Editing a minibinder against a Subtercola ArsR-type protein

The surface covered on this target, an HTH ArsR-type domain-containing protein from Subtercola, runs from a helix bearing exposed arginines and an asparagine across to a pair of strands and their glycine-containing loop. An 85-residue minibinder lays its sheet over it. The structures and outcomes described here are a model's predictions, plausible but not checked by experiment.

Target sequence: MVESLLRESNDEIVALSYRALGIKPVRLEILRLILARGETSAAHLMAEFGLSRNGVLCHLRSLTAAGLLHERHDTHPRGSGPITYWSADAENASIMLDTLLDYMTGIDP

Starting binder: MLTLRERAEIVKERVVEILKKYFDIKEVELEEDEFEDYKVYYIDIFLPEDDLIITIELIRKKDGSLWLGVEVGENGRVDYIKIPQ

This is the structural model for those sequences.
Amino acid sequence: MVESLLRESNDEIVALSYRALGIKPVRLEILRLILARGETSAAHLMAEFGLSRNGVLCHLRSLTAAGLLHERHDTHPRGSGPITYWSADAENASIMLDTLLDYMTGIDP
Amino acid sequence: MLTLRERAEIVKERVVEILKKYFDIKEVELEEDEFEDYKVYYIDIFLPEDDLIITIELIRKKDGSLWLGVEVGENGRVDYIKIPQ
């Protein structure tokens, strides 16, 4: 019985980790979504996370500055005006997360 | 008669001109989006702090009405107002 309670689904372990570590997960969940589902626009993220445009852009700009996302500037598919898409750099994300894990667990870099 | 894009370019230039007197602007971007019921132009103005953004939204609805929205910062939101053509 105790063991089954300790082996919750990955989603529950992740949620527990966010709460226990004091992580406000929105920026991390944005990165995760782009890694999992591919290139996206600000409008899609606004809808997915219930955020304002500035709420989304602040995260996207920070992640891009860190090298975790890349911008692609294009023309809107139904118009002639500009639109930006963001894609994730899976290699940089993996390096950053592995580095953070090693640091947190006391493994020498 | 000005298109939504032409209005957005004018608003962008005027707002940037005013803000440059007080701030060092990092970047200004213009973005279009189109939905079933309206078309929007976003003017995103990025100020020295990574999280400080001023976004101006110009919206043309199907009925021809023009609407303006302004957001300052990541947790700021103002209601949209109808403006003259």

Residues belong to the binder unless labelled as the target's; both chains have an E71. At the start, the binder's first strand runs alongside target G81 to T84, while its other strands cover the helix carrying target R53, N54 and R61. Each variant is made from the best design so far, the baseline, and compared with it.

1. The E29→R + E34→D + E49→P variant is predicted to bind far more tightly than the starting design. On the first strand, E29 sits near the like charge of target E71, and arginine turns that into a salt bridge, though it lies near target R61. D34 keeps the backbone hydrogen bond to target R78 and packs against it, but loses the bond to target H76. Loop position 49 makes no lasting contact. Elsewhere, E31 engages target T84 more fully and F35 settles against target A43. The charge reversal is an attractive explanation, but this variant cannot separate the edits. All three enter the baseline.

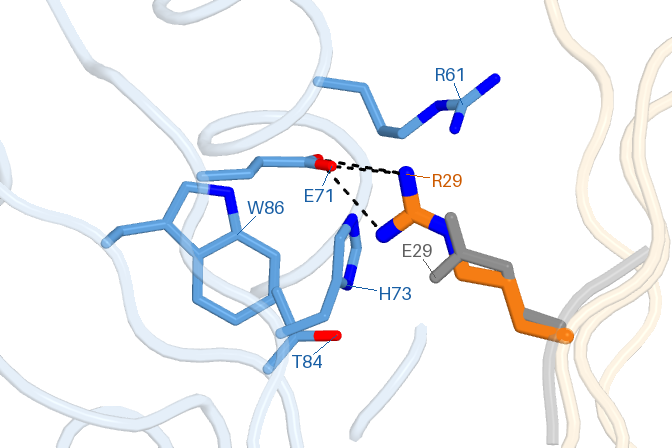
E29→R, with the old side chain in gray, the new one in orange, and target R61, E71, H73, T84 and W86 in blue. Only one of the repeated predictions is pictured each time, with dashes for its possible hydrogen bonds; the text counts only contacts that most of the models share.

2. For binding the target, R29→P + E31→G + D34→E is predicted to be strongly detrimental. P29 gives up the salt bridge to target E71. G31 loses the salt bridge to target R53, the packing against target I83 and the hydrogen bonds to target T84, while E34 only grazes the target loop. The nearby E27 and D33 lose contacts too. Proline and glycine are both poor strand formers, so the damage may extend to the shape of the first strand.

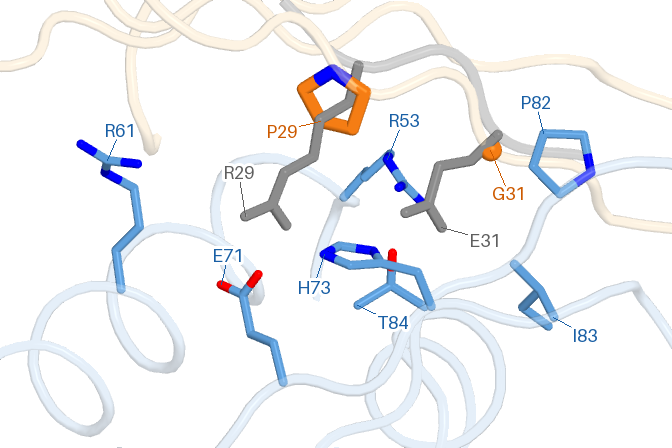
E31→G and R29→P, shown with target residues including R53, E71, I83 and T84.

3. With L30→F + D51→F + E74→D, modelled recognition of the target is much poorer. Position 30 only brushes target P82 either way. On the third strand, the baseline's D51 forms a salt bridge with target R61, which phenylalanine cannot replace, and E27 loses its bridge to the same arginine. Shortening loop residue E74 removes its packing against target C58. Any of these losses along the target helix could contribute.

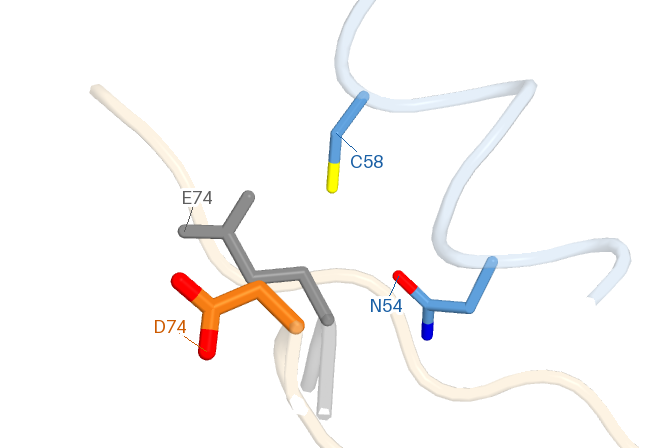
E74→D beside target N54 and C58.

4. Set against the baseline, R7→K + K26→L + E32→A is expected to bind about equally well. Position 7, in the binder's helix, makes no lasting contact, and L26 removes a positive charge near target R61. A32 loses a hydrogen bond to the backbone of target G81 but keeps its main-chain pairing with target P82, while Y41 picks up target S80. The backbone may matter more than the side chain at 32, although gains and losses could also cancel. The edits are not kept.

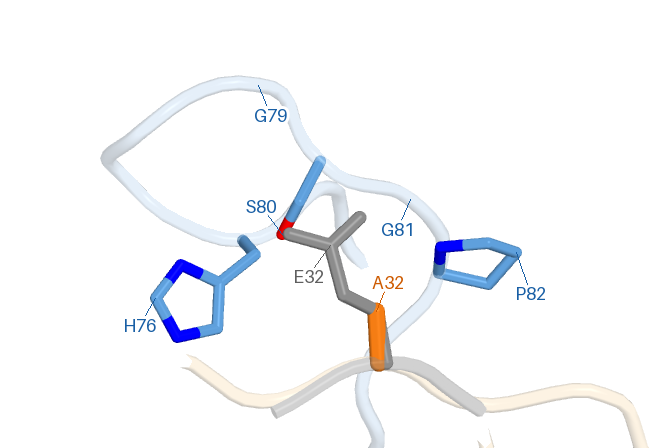
E32→A with target H76 and G79 through P82.

5. As far as predicted binding goes, D34→E is neutral. Either acid at this first-strand position hydrogen bonds to target R78 through its backbone. Packing against that arginine goes, while D33 gains packing against target H76. This reversal suggests that E34→D contributes little to the first variant's gain. The baseline keeps D34.

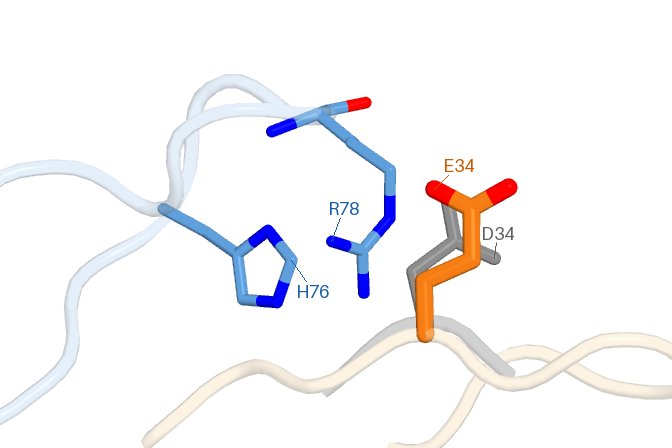
D34→E beside target H76 and R78.

6. In the K26→W + D44→W + E71→R variant, computed recognition is far poorer. The model cannot place this binder reliably, so only the old contacts can be read. D44, on the second strand, pairs with target R53, and E71, on the fourth, hydrogen bonds to target S52 and N54. Removing both acids and adding bulk and positive charge near an arginine-bearing helix is plausibly disruptive, but no single edit can be blamed.

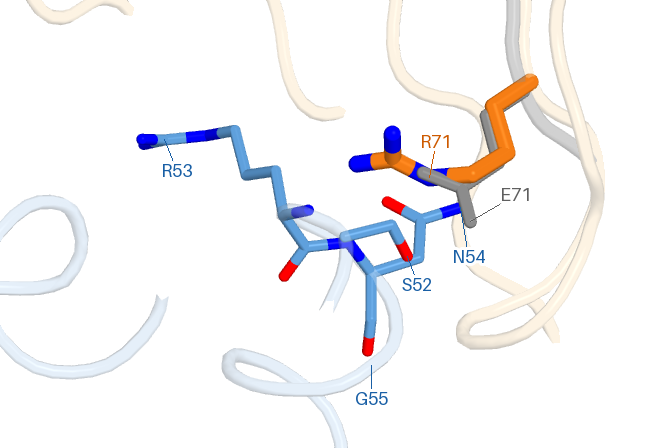
E71→R near target S52 through G55, with the variant laid onto the baseline's pose.

7. The D33→L variant is predicted to bind more weakly than the baseline. From the first strand, aspartate hydrogen bonds to target H76 and forms a salt bridge with target R78. Leucine rests against target I83 instead, and E31 loses its hold on target T84. The new hydrophobic contact apparently does not repay the polar ones it costs.

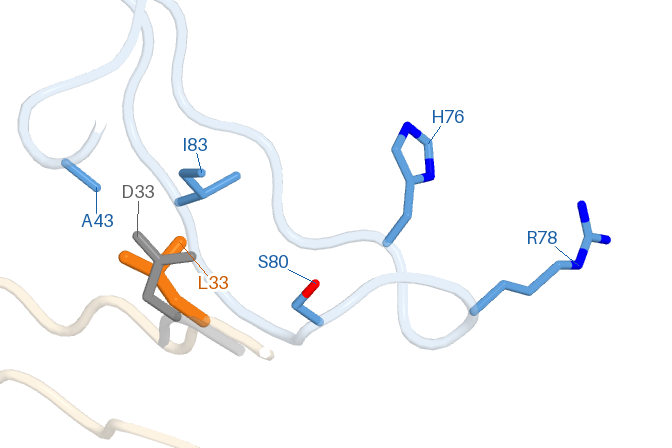
D33→L with target residues including H76, R78 and I83.

8. For modelled binding, F35→Y + Y41→M + Y42→F is detrimental. Position 35 still lies against target A43 and position 42, on the second strand, against target R53. M41 loses only a glancing contact with target G81. These small differences do not explain the decline.

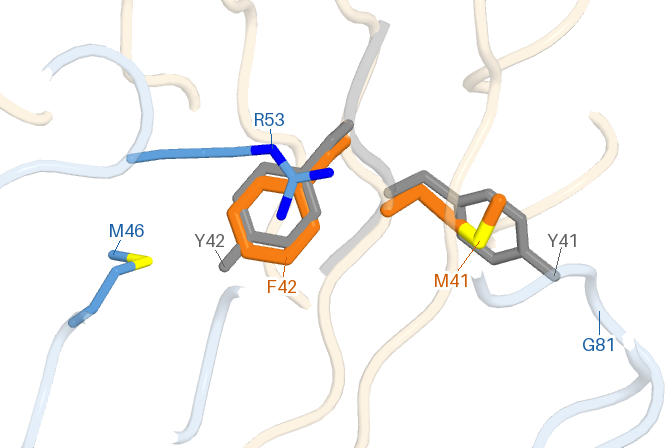
Y42→F and Y41→M with target M46, R53 and G81.

9. With R29→S, predicted recognition is poorer. Serine relieves the like-charge approach to target R61, but it also loses the salt bridge to target E71 and finds no other partner. Because this edit stands alone, it suggests that the bridge is worth more than the repulsion costs, and it supports a role for R29 in the first variant's gain.

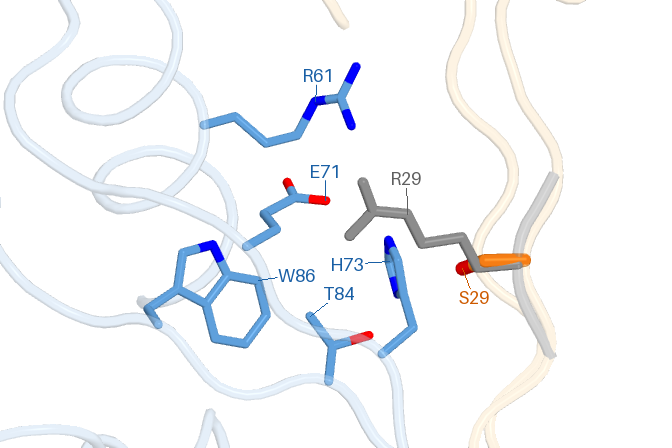
R29→S with target residues including R61 and E71.

10. Compared with the baseline, I53→M + I54→S + G73→Y is expected to bind far more weakly. On the third strand, M53 preserves isoleucine's contacts with target N54, L57 and C58, and position 54 hardly meets the target in either form. The visible loss is the backbone hydrogen bond from loop residue G73 to target N54. Tyrosine may not tolerate the glycine's conformation, and serine may weaken the binder's own packing, but neither effect is isolated.

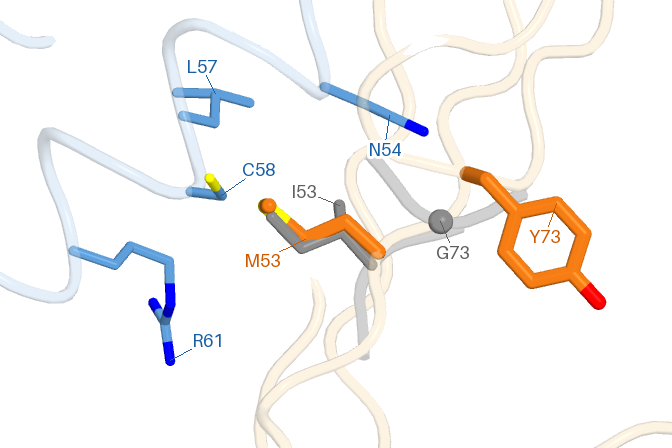
I53→M and G73→Y with target N54, L57, C58 and R61.

11. As far as predicted binding goes, D44→E is beneficial. This second-strand acid keeps its salt bridge to target R53 and its packing against target L57. It no longer packs against the arginine, and E31 loses its packing against target T84. The extra methylene may allow a more comfortable salt bridge, though no new contact accounts for the gain. E44 joins the baseline.

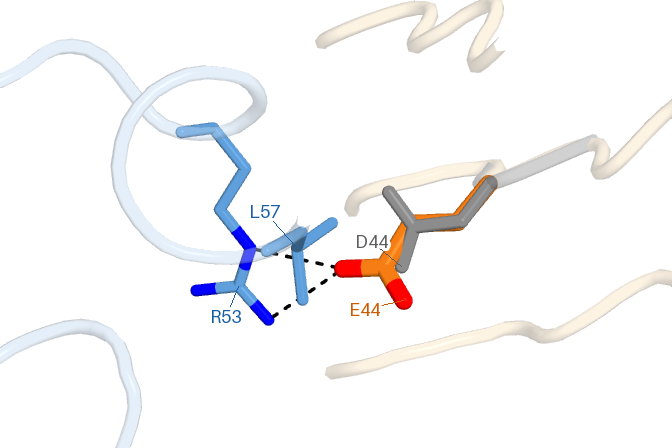
D44→E beside target R53 and L57.

12. In the I59→R variant, modelled recognition is essentially unchanged. Neither side chain at this third-strand position holds a contact with the target. D34 gains a salt bridge to target R78 without evident benefit, and the baseline keeps I59.

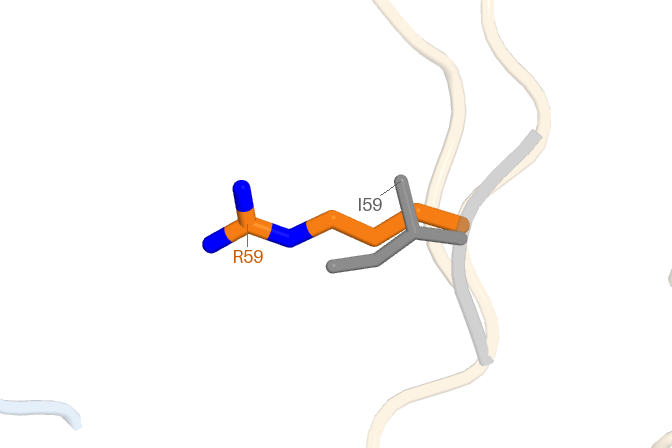
I59→R, with no target residue near enough to draw.

13. The Y41→A + E71→D + E74→D variant is predicted to bind far more weakly than the baseline, and it has no dependable bound arrangement. In the baseline, Y41 only skims target G81, whereas E71 bonds to target S52 and N54 and E74 lies against target C58. Both acids keep their charge, so lost reach is a reasonable suspect. Removing the tyrosine ring could also disturb the binder's sheet.

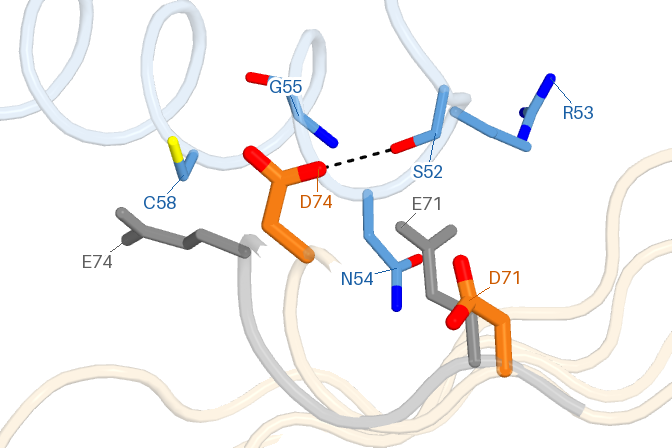
E71→D and E74→D with target S52 through G55 and C58.

14. For computed binding, G76→A is neutral. This loop glycine only brushes target S52, and alanine makes no lasting contact, so there seems to be little to lose. G76 stays.

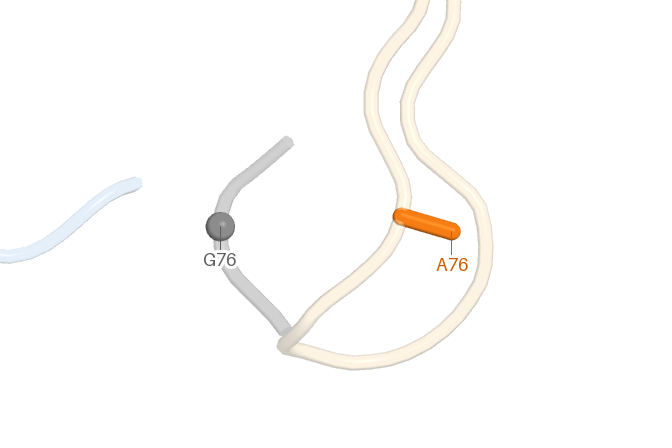
G76→A, with the old binder laid onto the new pose and no target residue close enough to show.

15. With F23→Y, recognition is predicted to remain about the same. This loop position does not engage the target with or without the hydroxyl, and the edit is not carried forward.

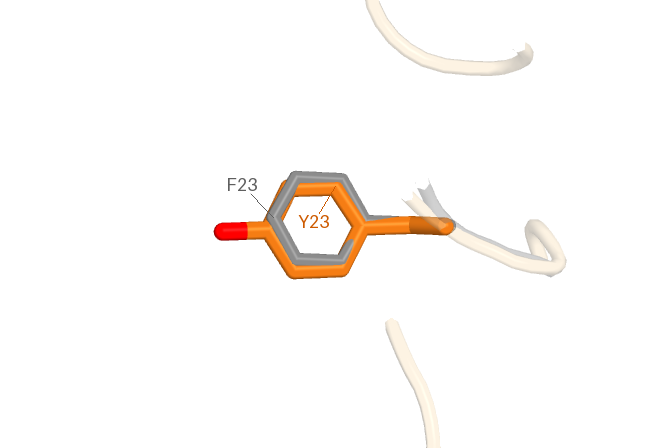
F23→Y, with no target residue within drawing range.

16. The G76→N variant and the baseline are expected to bind about equally. The faint contact with target S52 disappears, and the amide finds no steady partner on the target. As with alanine, the position appears to tolerate a side chain without profiting from it, and the baseline is unchanged.

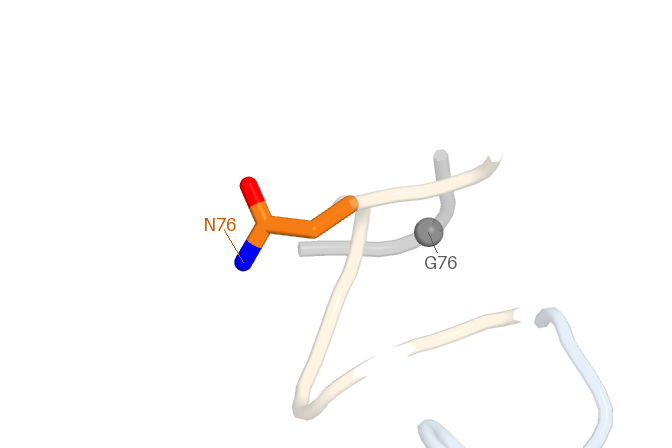
G76→N, with the old binder laid onto the new pose and no target residue near enough to draw.

17. For binding the target, E27→R + E71→R + V72→Y is predicted to be strongly detrimental. The model finds no trustworthy placement, so the new contacts are unknown. In the baseline, E27 pairs with target R61, E71 bonds to target S52 and N54, and V72 scarcely reaches the target. Reversing both charges beside a basic helix is a likely cause, although the bulkier tyrosine may contribute.

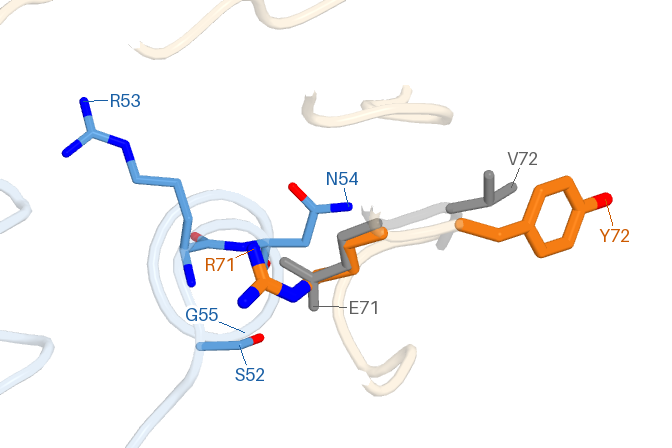
V72→Y and E71→R near target S52 through G55, with the variant laid onto the baseline's pose.

The best design overall is variant 11, which carries E29→R + E34→D + D44→E + E49→P. It is predicted to bind far better than the start, and its interface is modelled with confidence.

Final binder: MLTLRERAEIVKERVVEILKKYFDIKEVRLEEDDFEDYKVYYIEIFLPPDDLIITIELIRKKDGSLWLGVEVGENGRVDYIKIPQ

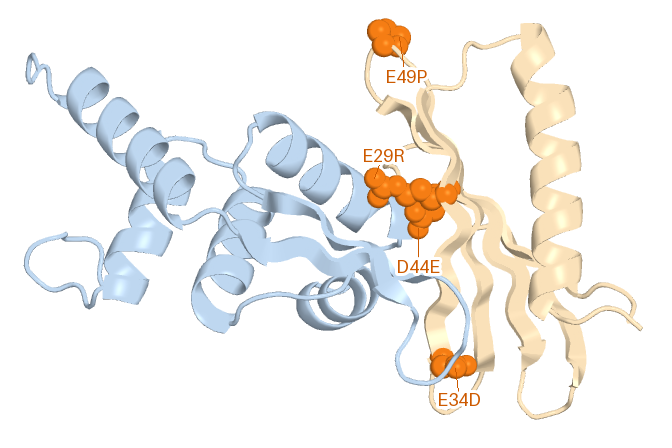
The whole final complex, with the target in pale blue, the binder in pale orange and the side chains that differ from the start as orange spheres.

The predictions favor a largely acidic sheet over the target's basic helix. In the final model, D33 and E44 pair with target R53, and E27 and D51 with target R61. Single edits support glutamate over aspartate at 44 and aspartate over leucine at 33, which also bonds to target H76. Position 29 is the exception, where arginine suits the facing target E71.

The favored interface also keeps the first strand closely paired with the target, through E31 at target T84 and the backbone of residue 32 at target P82. Around target N54 it keeps hydrogen bonds from T55, E71 and the backbones of I53 and G73, with the hydrophobic I53 covering target L57 and C58. Proline or glycine in the first strand, bulk at 73, and removing, shortening or reversing the acids facing the helix all look best avoided, though that evidence comes from combined edits. The substitutions tried singly at 23, 34, 59 and 76 make little predicted difference.